Side-chain choices for a minibinder against a DUF1788 domain-containing protein

The target is a DUF1788 domain-containing protein, with the sequence: MKDISEKFDHLYKVISSKSFLNKEALGGEIPFFISAYDAKKELLVDESIKLLINKLDTSGVPVLELNLYELVCEILENKGGVERMFKVEKLKSKEKFLRALQSSLNIHQVLMPLIQRKIEQANAHVYFLTGIGKVFPFIRSHNVLNNLQNIAKEAPTVAFFPGDYNGHTLNLFGLLKDDNYYRAFNIEKIEA

The starting minibinder is: MTRKELKKLIKFLKEEGDPVSLASAKAHKEFLENSDPEEFEKDAMYLSGKLFLKLLEYYKENR

Backbone model:
Amino acid sequence: MKDISEKFDHLYKVISSKSFLNKEALGGEIPFFISAYDAKKELLVDESIKLLINKLDTSGVPVLELNLYELVCEILENKGGVERMFKVEKLKSKEKFLRALQSSLNIHQVLMPLIQRKIEQANAHVYFLTGIGKVFPFIRSHNVLNNLQNIAKEAPTVAFFPGDYNGHTLNLFGLLKDDNYYRAFNIEKIEA
Amino acid sequence: MTRKELKKLIKFLKEEGDPVSLASAKAHKEFLENSDPEEFEKDAMYLSGKLFLKLLEYYKENR
């Protein structure tokens, strides 16, 4: 992978382009894009994403950032916080604790409705999906990407993925093989 | 969570580098080295769930 600065200069040029924002790449269907990055550089990439969002906003391209880690925090705070989950852990079986935690973060009943509301409240020209590494293994990237495509229909989505993506297979952290994923473009291959 | 997935989580937590993430990495590593194969996947998820909550608590306090 090339220099992070060069990567993010390219991302800016692609995302701010009229062809990207007008969805010209896919003839009117809202596309998903993967921006894969080296998980060892997570902190630098996090900082670079925030700078990119600010630059796009200043250029008239408002971004809605869907940071999975921050969404998890928001969900749990609305459900009694981590304190409630620790109480369940102390008083209930391992199985009941896991079920409670996983139910609190249920993709269909909890996470997607929350994301849907944020999409409806934002007048964004592009969505960024971030924080995928920070919520593993309780929220799996393949499940989020598949479900997000059903609700993120008003603007293109760029998912920042800590690992590799060759256009067919997501490889989390560079070593985990997820199921094949064919529904997104590798944004690194898009010419500005 | 499989053994391969646990190894990746350990690496990720070490790369985060704060004291709570490092303690979590250490606890996961000790589990990996001492785990019973028959209950590995459930017990790994249970441990990871407990440590995930501690990490969220830490970051909430330090943001």

All structures and effects here are computed rather than measured, with each outcome reflecting how a structure prediction model rates the interface.

The first design puts valine in place of Met45 in the binder's third helix, and it underperforms the starting sequence by a wide margin in silico. Methionine lies against the target's Leu98, Pro137 and Phe138, whereas with valine the model cannot place the binder reliably. The short, branched side chain probably fails to reach this hydrophobic patch.

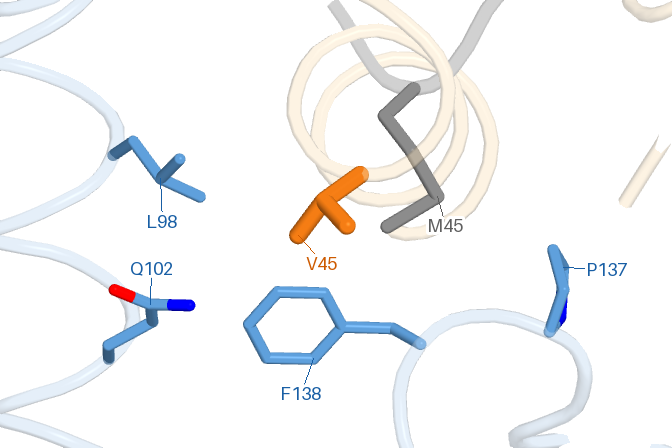
Valine in place of Met45, with the old side chain gray, the new one orange, and target Leu98, Gln102, Pro137 and Phe138 blue. Throughout, dashed lines are the polar contacts of just the one model drawn; the text follows the consensus of the predictions, so the two can differ.

With phenylalanine in place of Glu5, in the first helix, the binder is far less likely to bind, by the model. Glutamate touches target Phe136 and Leu176 and forms a salt bridge with Arg140. The mutant has no dependable binding mode, which suggests that a ring cannot substitute for the charge pair.

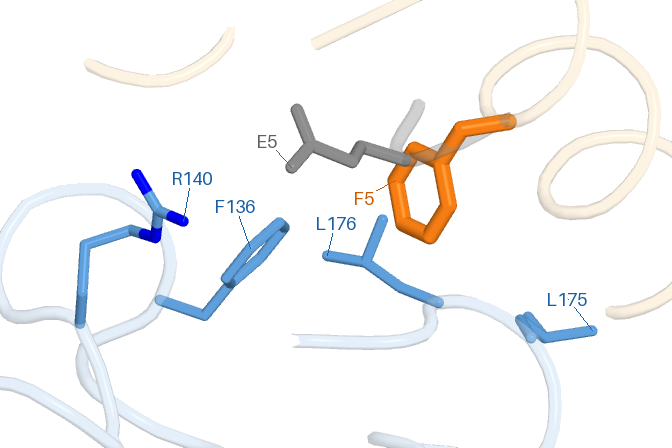
Phenylalanine in place of Glu5, near target Phe136, Arg140, Leu175 and Leu176.

Tryptophan in place of Glu5 also underperforms severely in silico, leaving the binder's position uncertain. Like phenylalanine, it adds bulk and offers target Arg140 no negative charge, and either could be responsible.

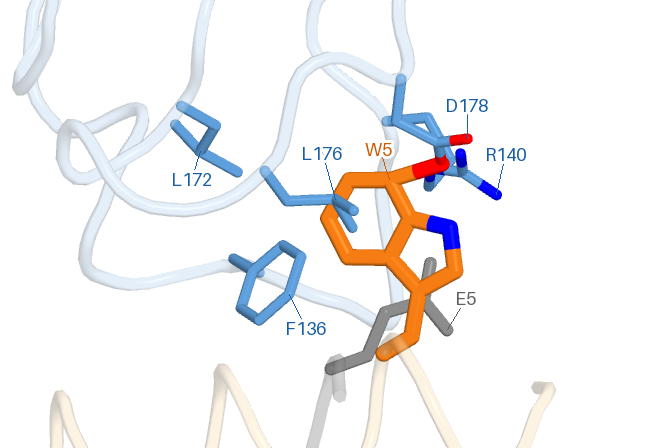
Tryptophan in place of Glu5, near target Phe136, Arg140, Leu172, Leu176 and Asp178.

Isoleucine in place of Phe52, in the third helix, makes binding much less likely, by the model. The ring rests on target Val72 and Phe138, and no convincing complex emerges without it. Since isoleucine is also hydrophobic, the ring's reach and flat shape seem to matter.

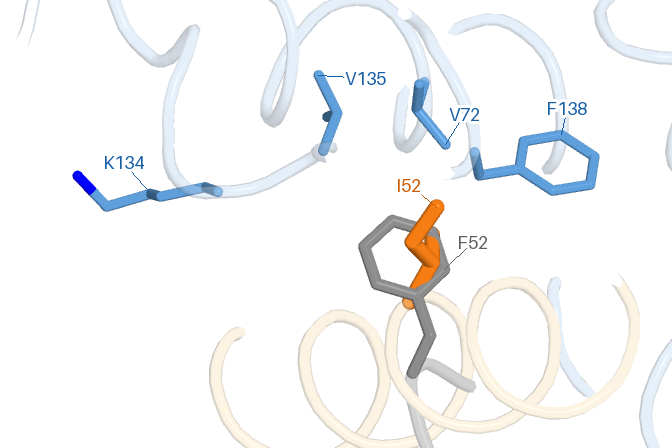
Isoleucine in place of Phe52, beside target Val72, Lys134, Val135 and Phe138.

The next design combines tyrosine in place of Phe12, in the first helix, with isoleucine in place of Leu56, in the third. It outperforms the starting sequence in silico. Phenylalanine touches target Glu42, Gly133, Lys134 and Phe173, while tyrosine sits against Ala39, Gly133 and Phe173. Isoleucine keeps leucine's contacts with target Tyr69, Cys73 and Val82. A hydroxyl may suit the partly polar surroundings of position 12, but neither mutation can be credited alone. Both enter the parent sequence, on which further designs are built.

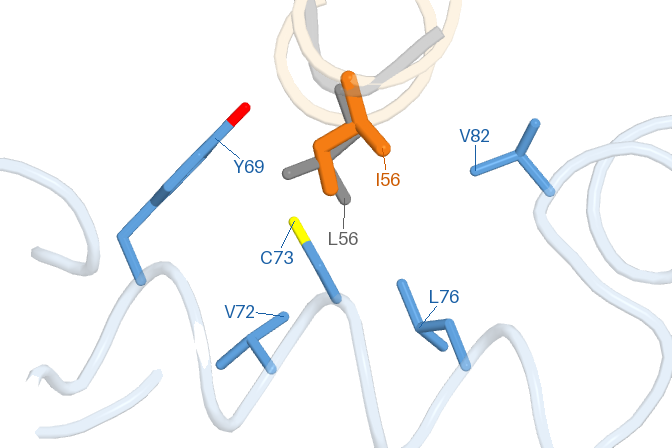
Isoleucine in place of Leu56, among target Tyr69, Val72, Cys73, Leu76 and Val82.

Glutamate in place of Lys4, in the first helix, performs about the same as the parent sequence in silico. Lysine touches target Leu176 and glutamate finds no lasting partner, so that contact appears dispensable. The mutation is not kept.

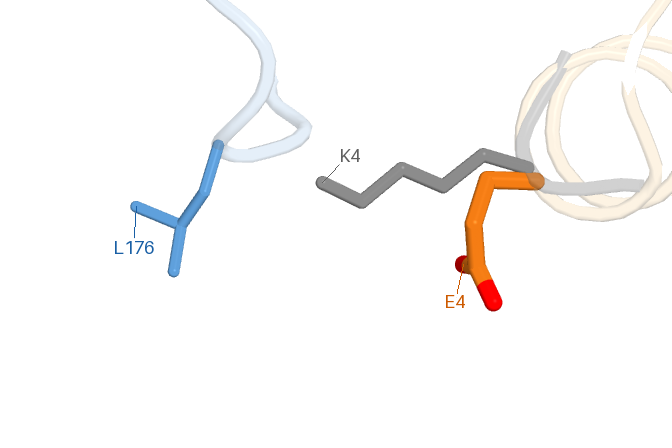
Glutamate in place of Lys4, near target Leu176.

A design with glutamate in place of Tyr12 is far less likely to bind, by the model. Glutamate still reaches target Phe173, but loses the ring's contacts with Ala39 and Gly133 and lies close to the target's Glu42. Poorer packing and repulsion between the two acids are both plausible causes.

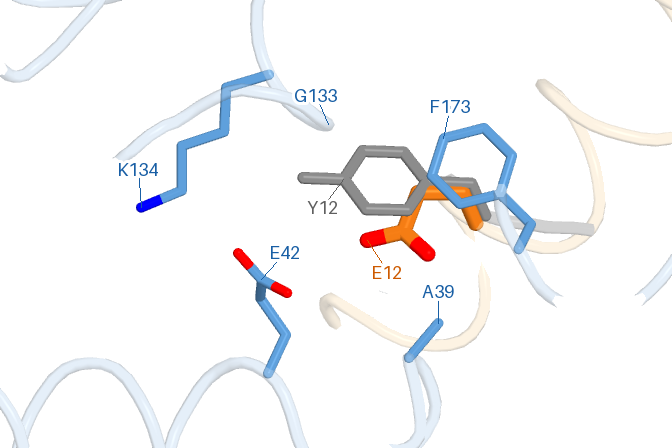
Glutamate in place of Tyr12, with target Ala39, Glu42, Gly133, Lys134 and Phe173.

Valine in place of Glu39, in a binder loop, leaves predicted binding essentially unchanged. Glutamate lies near the like-charged target Glu95, while valine makes no consistent contact. The repulsion may be weak where water can screen it. The parent sequence retains glutamate.

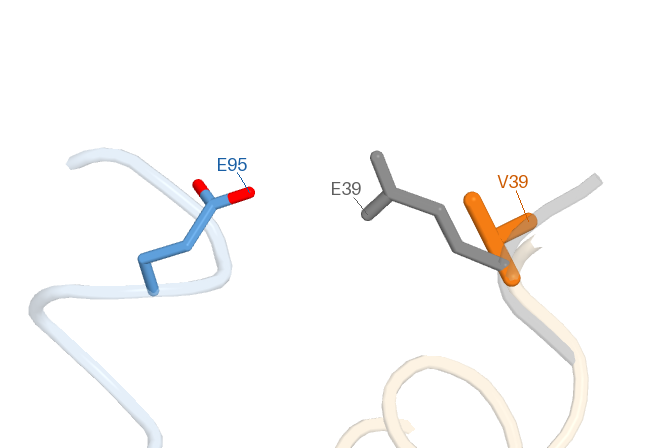
Valine in place of Glu39, near target Glu95.

Tryptophan in place of Glu5, now in the parent sequence carrying Tyr12 and Ile56, again underperforms greatly in silico. Glutamate here contacts target Phe136 and pairs with Arg140, and with tryptophan the model finds no trustworthy arrangement. The two retained mutations evidently do not compensate.

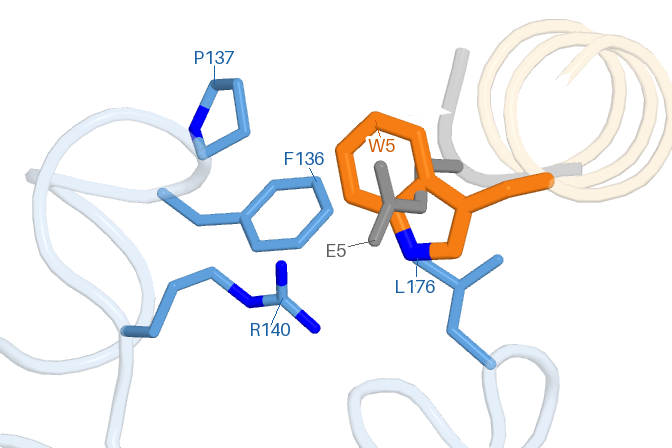
Tryptophan in place of Glu5, beside target Phe136, Pro137, Arg140 and Leu176.

Alanine in place of Lys8, in the first helix, makes the design far more likely to bind, by the model. Lysine lies across target Phe173, Leu175 and Leu176, while alanine touches only the leucines. Elsewhere, binder Glu5 gains contact with target Leu176, binder Tyr12 forms a hydrogen bond to target Glu42, and binder Lys42 meets target Leu98. A small, helix-favoring residue may let the helix settle onto this hydrophobic surface without burying a charge. Ala8 joins the parent sequence.

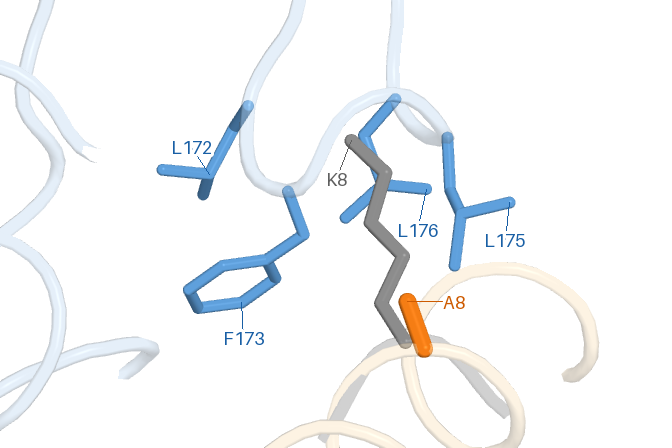
Alanine in place of Lys8, facing target Leu172, Phe173, Leu175 and Leu176.

On this background, glutamate in place of Lys4 is about level with the parent sequence in silico. This time both side chains touch target Leu176, and the sign of the charge again seems unimportant. Lysine stays.

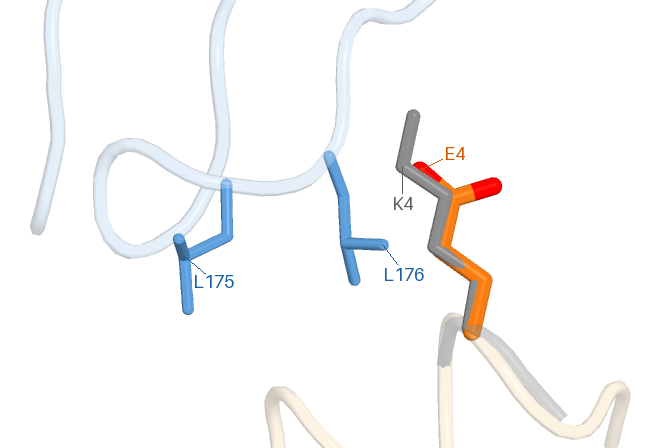
Glutamate in place of Lys4, beside target Leu175 and Leu176.

With asparagine in place of Lys50, in the third helix, the binder is about as likely to bind as before, by the model. Lysine rests against target Glu89 and Phe97. Asparagine forms a hydrogen bond to the former and still touches the latter, and keeping both partners may explain the tolerance. The parent sequence is unchanged.

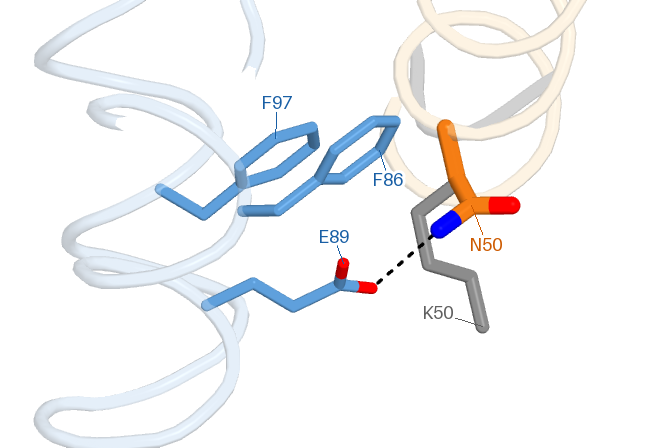
Asparagine in place of Lys50, with target Phe86, Glu89 and Phe97.

Tryptophan in place of Ala8 underperforms sharply in silico. It keeps alanine's contacts with target Leu175 and Leu176 and adds Phe173, but binder Lys42 and Tyr46 both lose touch with target Leu98. Lysine and tryptophan differ in chemistry and both fare far worse than alanine, which points to size: a large side chain may prop the binder away from its best fit.

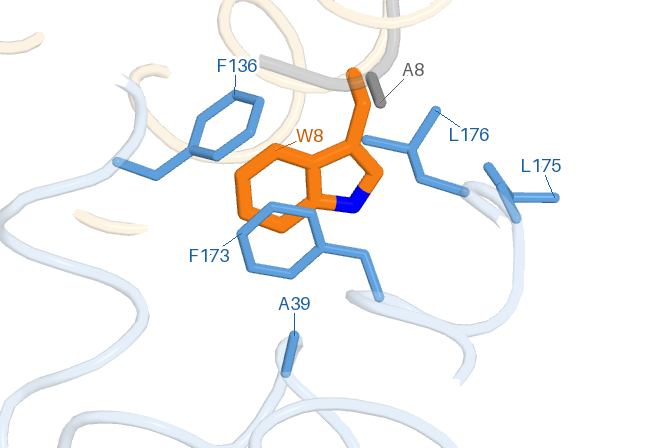
Tryptophan in place of Ala8, among target Ala39, Phe136, Phe173, Leu175 and Leu176.

Arginine in place of Leu55, in the third helix, outperforms the parent sequence in silico. Leucine simply leans on target Tyr69. Arginine forms a hydrogen bond to that residue through its own backbone, while its side chain bonds to the backbone of target Lys134. Binder Tyr59 also gains contact with target Tyr69 and a hydrogen bond to target Glu70, although some packing is lost elsewhere. A long hydrogen-bond donor probably helps by reaching a polar group that leucine cannot use. Arg55 is carried forward.

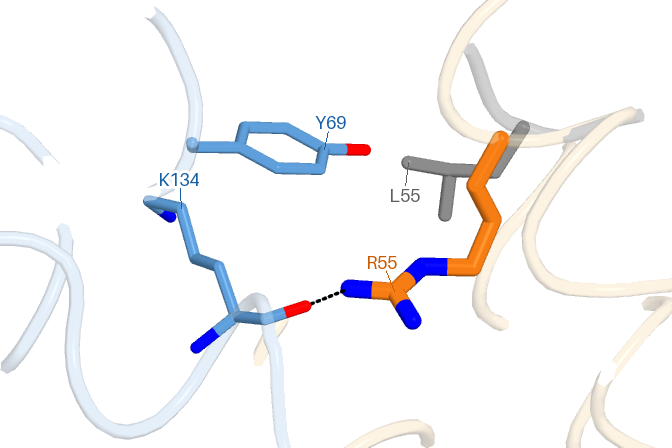
Arginine in place of Leu55, with target Tyr69 and Lys134.

Glutamate in place of Ala8, together with methionine in place of Ile56, gives a design that is less likely to bind, by the model. Glutamate adds target Phe173 to alanine's contacts, as the other long side chains do. Methionine keeps isoleucine's contacts with target Tyr69, Val72 and Cys73 but loses Val82, and the bond between binder Arg55 and target Tyr69 disappears. The result fits a preference for a small residue at position 8, though either mutation could be the cause. Neither is kept.

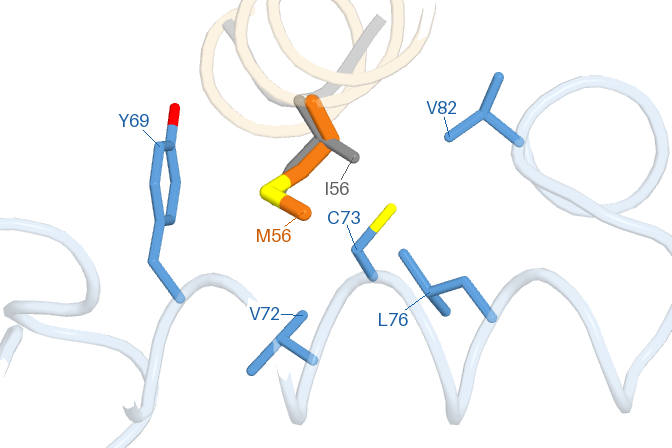
Methionine in place of Ile56, among target Tyr69, Val72, Cys73, Leu76 and Val82.

Pairing asparagine in place of Glu15, in the first helix, with aspartate in place of Tyr46, in the third, makes little difference in silico. Asparagine preserves the contact with target Lys40. Tyrosine forms a hydrogen bond to target Glu89 and touches Lys94 and Phe97, whereas aspartate touches only Lys94. The contacts do not explain why this loss costs so little. The parent sequence stays as it is.

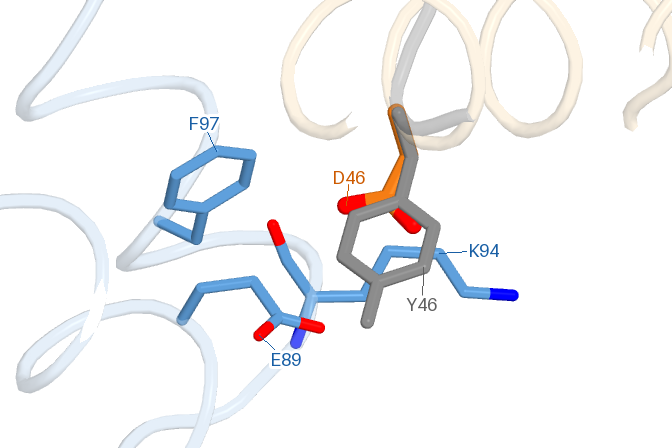
Aspartate in place of Tyr46, near target Glu89, Lys94 and Phe97.

Lysine in place of Arg63, at the binder's C-terminus, roughly matches the parent sequence in silico. Both residues form a salt bridge with target Glu70, so either positive side chain appears to serve. Arginine is retained.

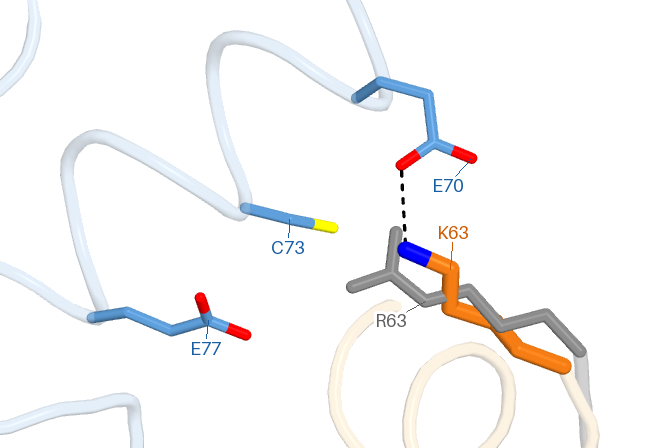
Lysine in place of Arg63, near target Glu70, Cys73 and Glu77.

The best-ranked design carries Ala8, Tyr12, Arg55 and Ile56 and is, by the model, far more likely to bind than the starting minibinder: MTRKELKALIKYLKEEGDPVSLASAKAHKEFLENSDPEEFEKDAMYLSGKLFLKRIEYYKENR

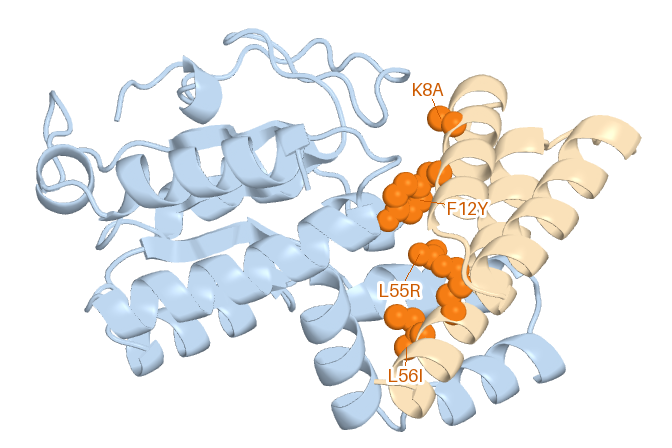
The whole final complex, with the target pale blue, the binder pale orange, and side chains that differ from the start as orange spheres.

The predictions favor a binder that covers the target's hydrophobic patches with its first and third helices and adds well-placed polar contacts. On the first helix, they favor glutamate at position 5 to pair with target Arg140, a small residue at 8 against target Leu175 and Leu176, and an aromatic ring at 12 beside target Gly133 and Phe173. On the third, they favor methionine at 45 and phenylalanine at 52 around target Phe138, and arginine at 55 to reach the backbone of target Lys134. Isoleucine at 56 is compatible with the patch around target Val82, though its own contribution is not isolated.

Binder positions 4, 15, 39, 46, 50 and 63 tolerate the mutations tried. The predictions weigh against aromatic residues at 5, bulk at 8, a negative charge at 12 near target Glu42, and smaller branched side chains at 45 and 52.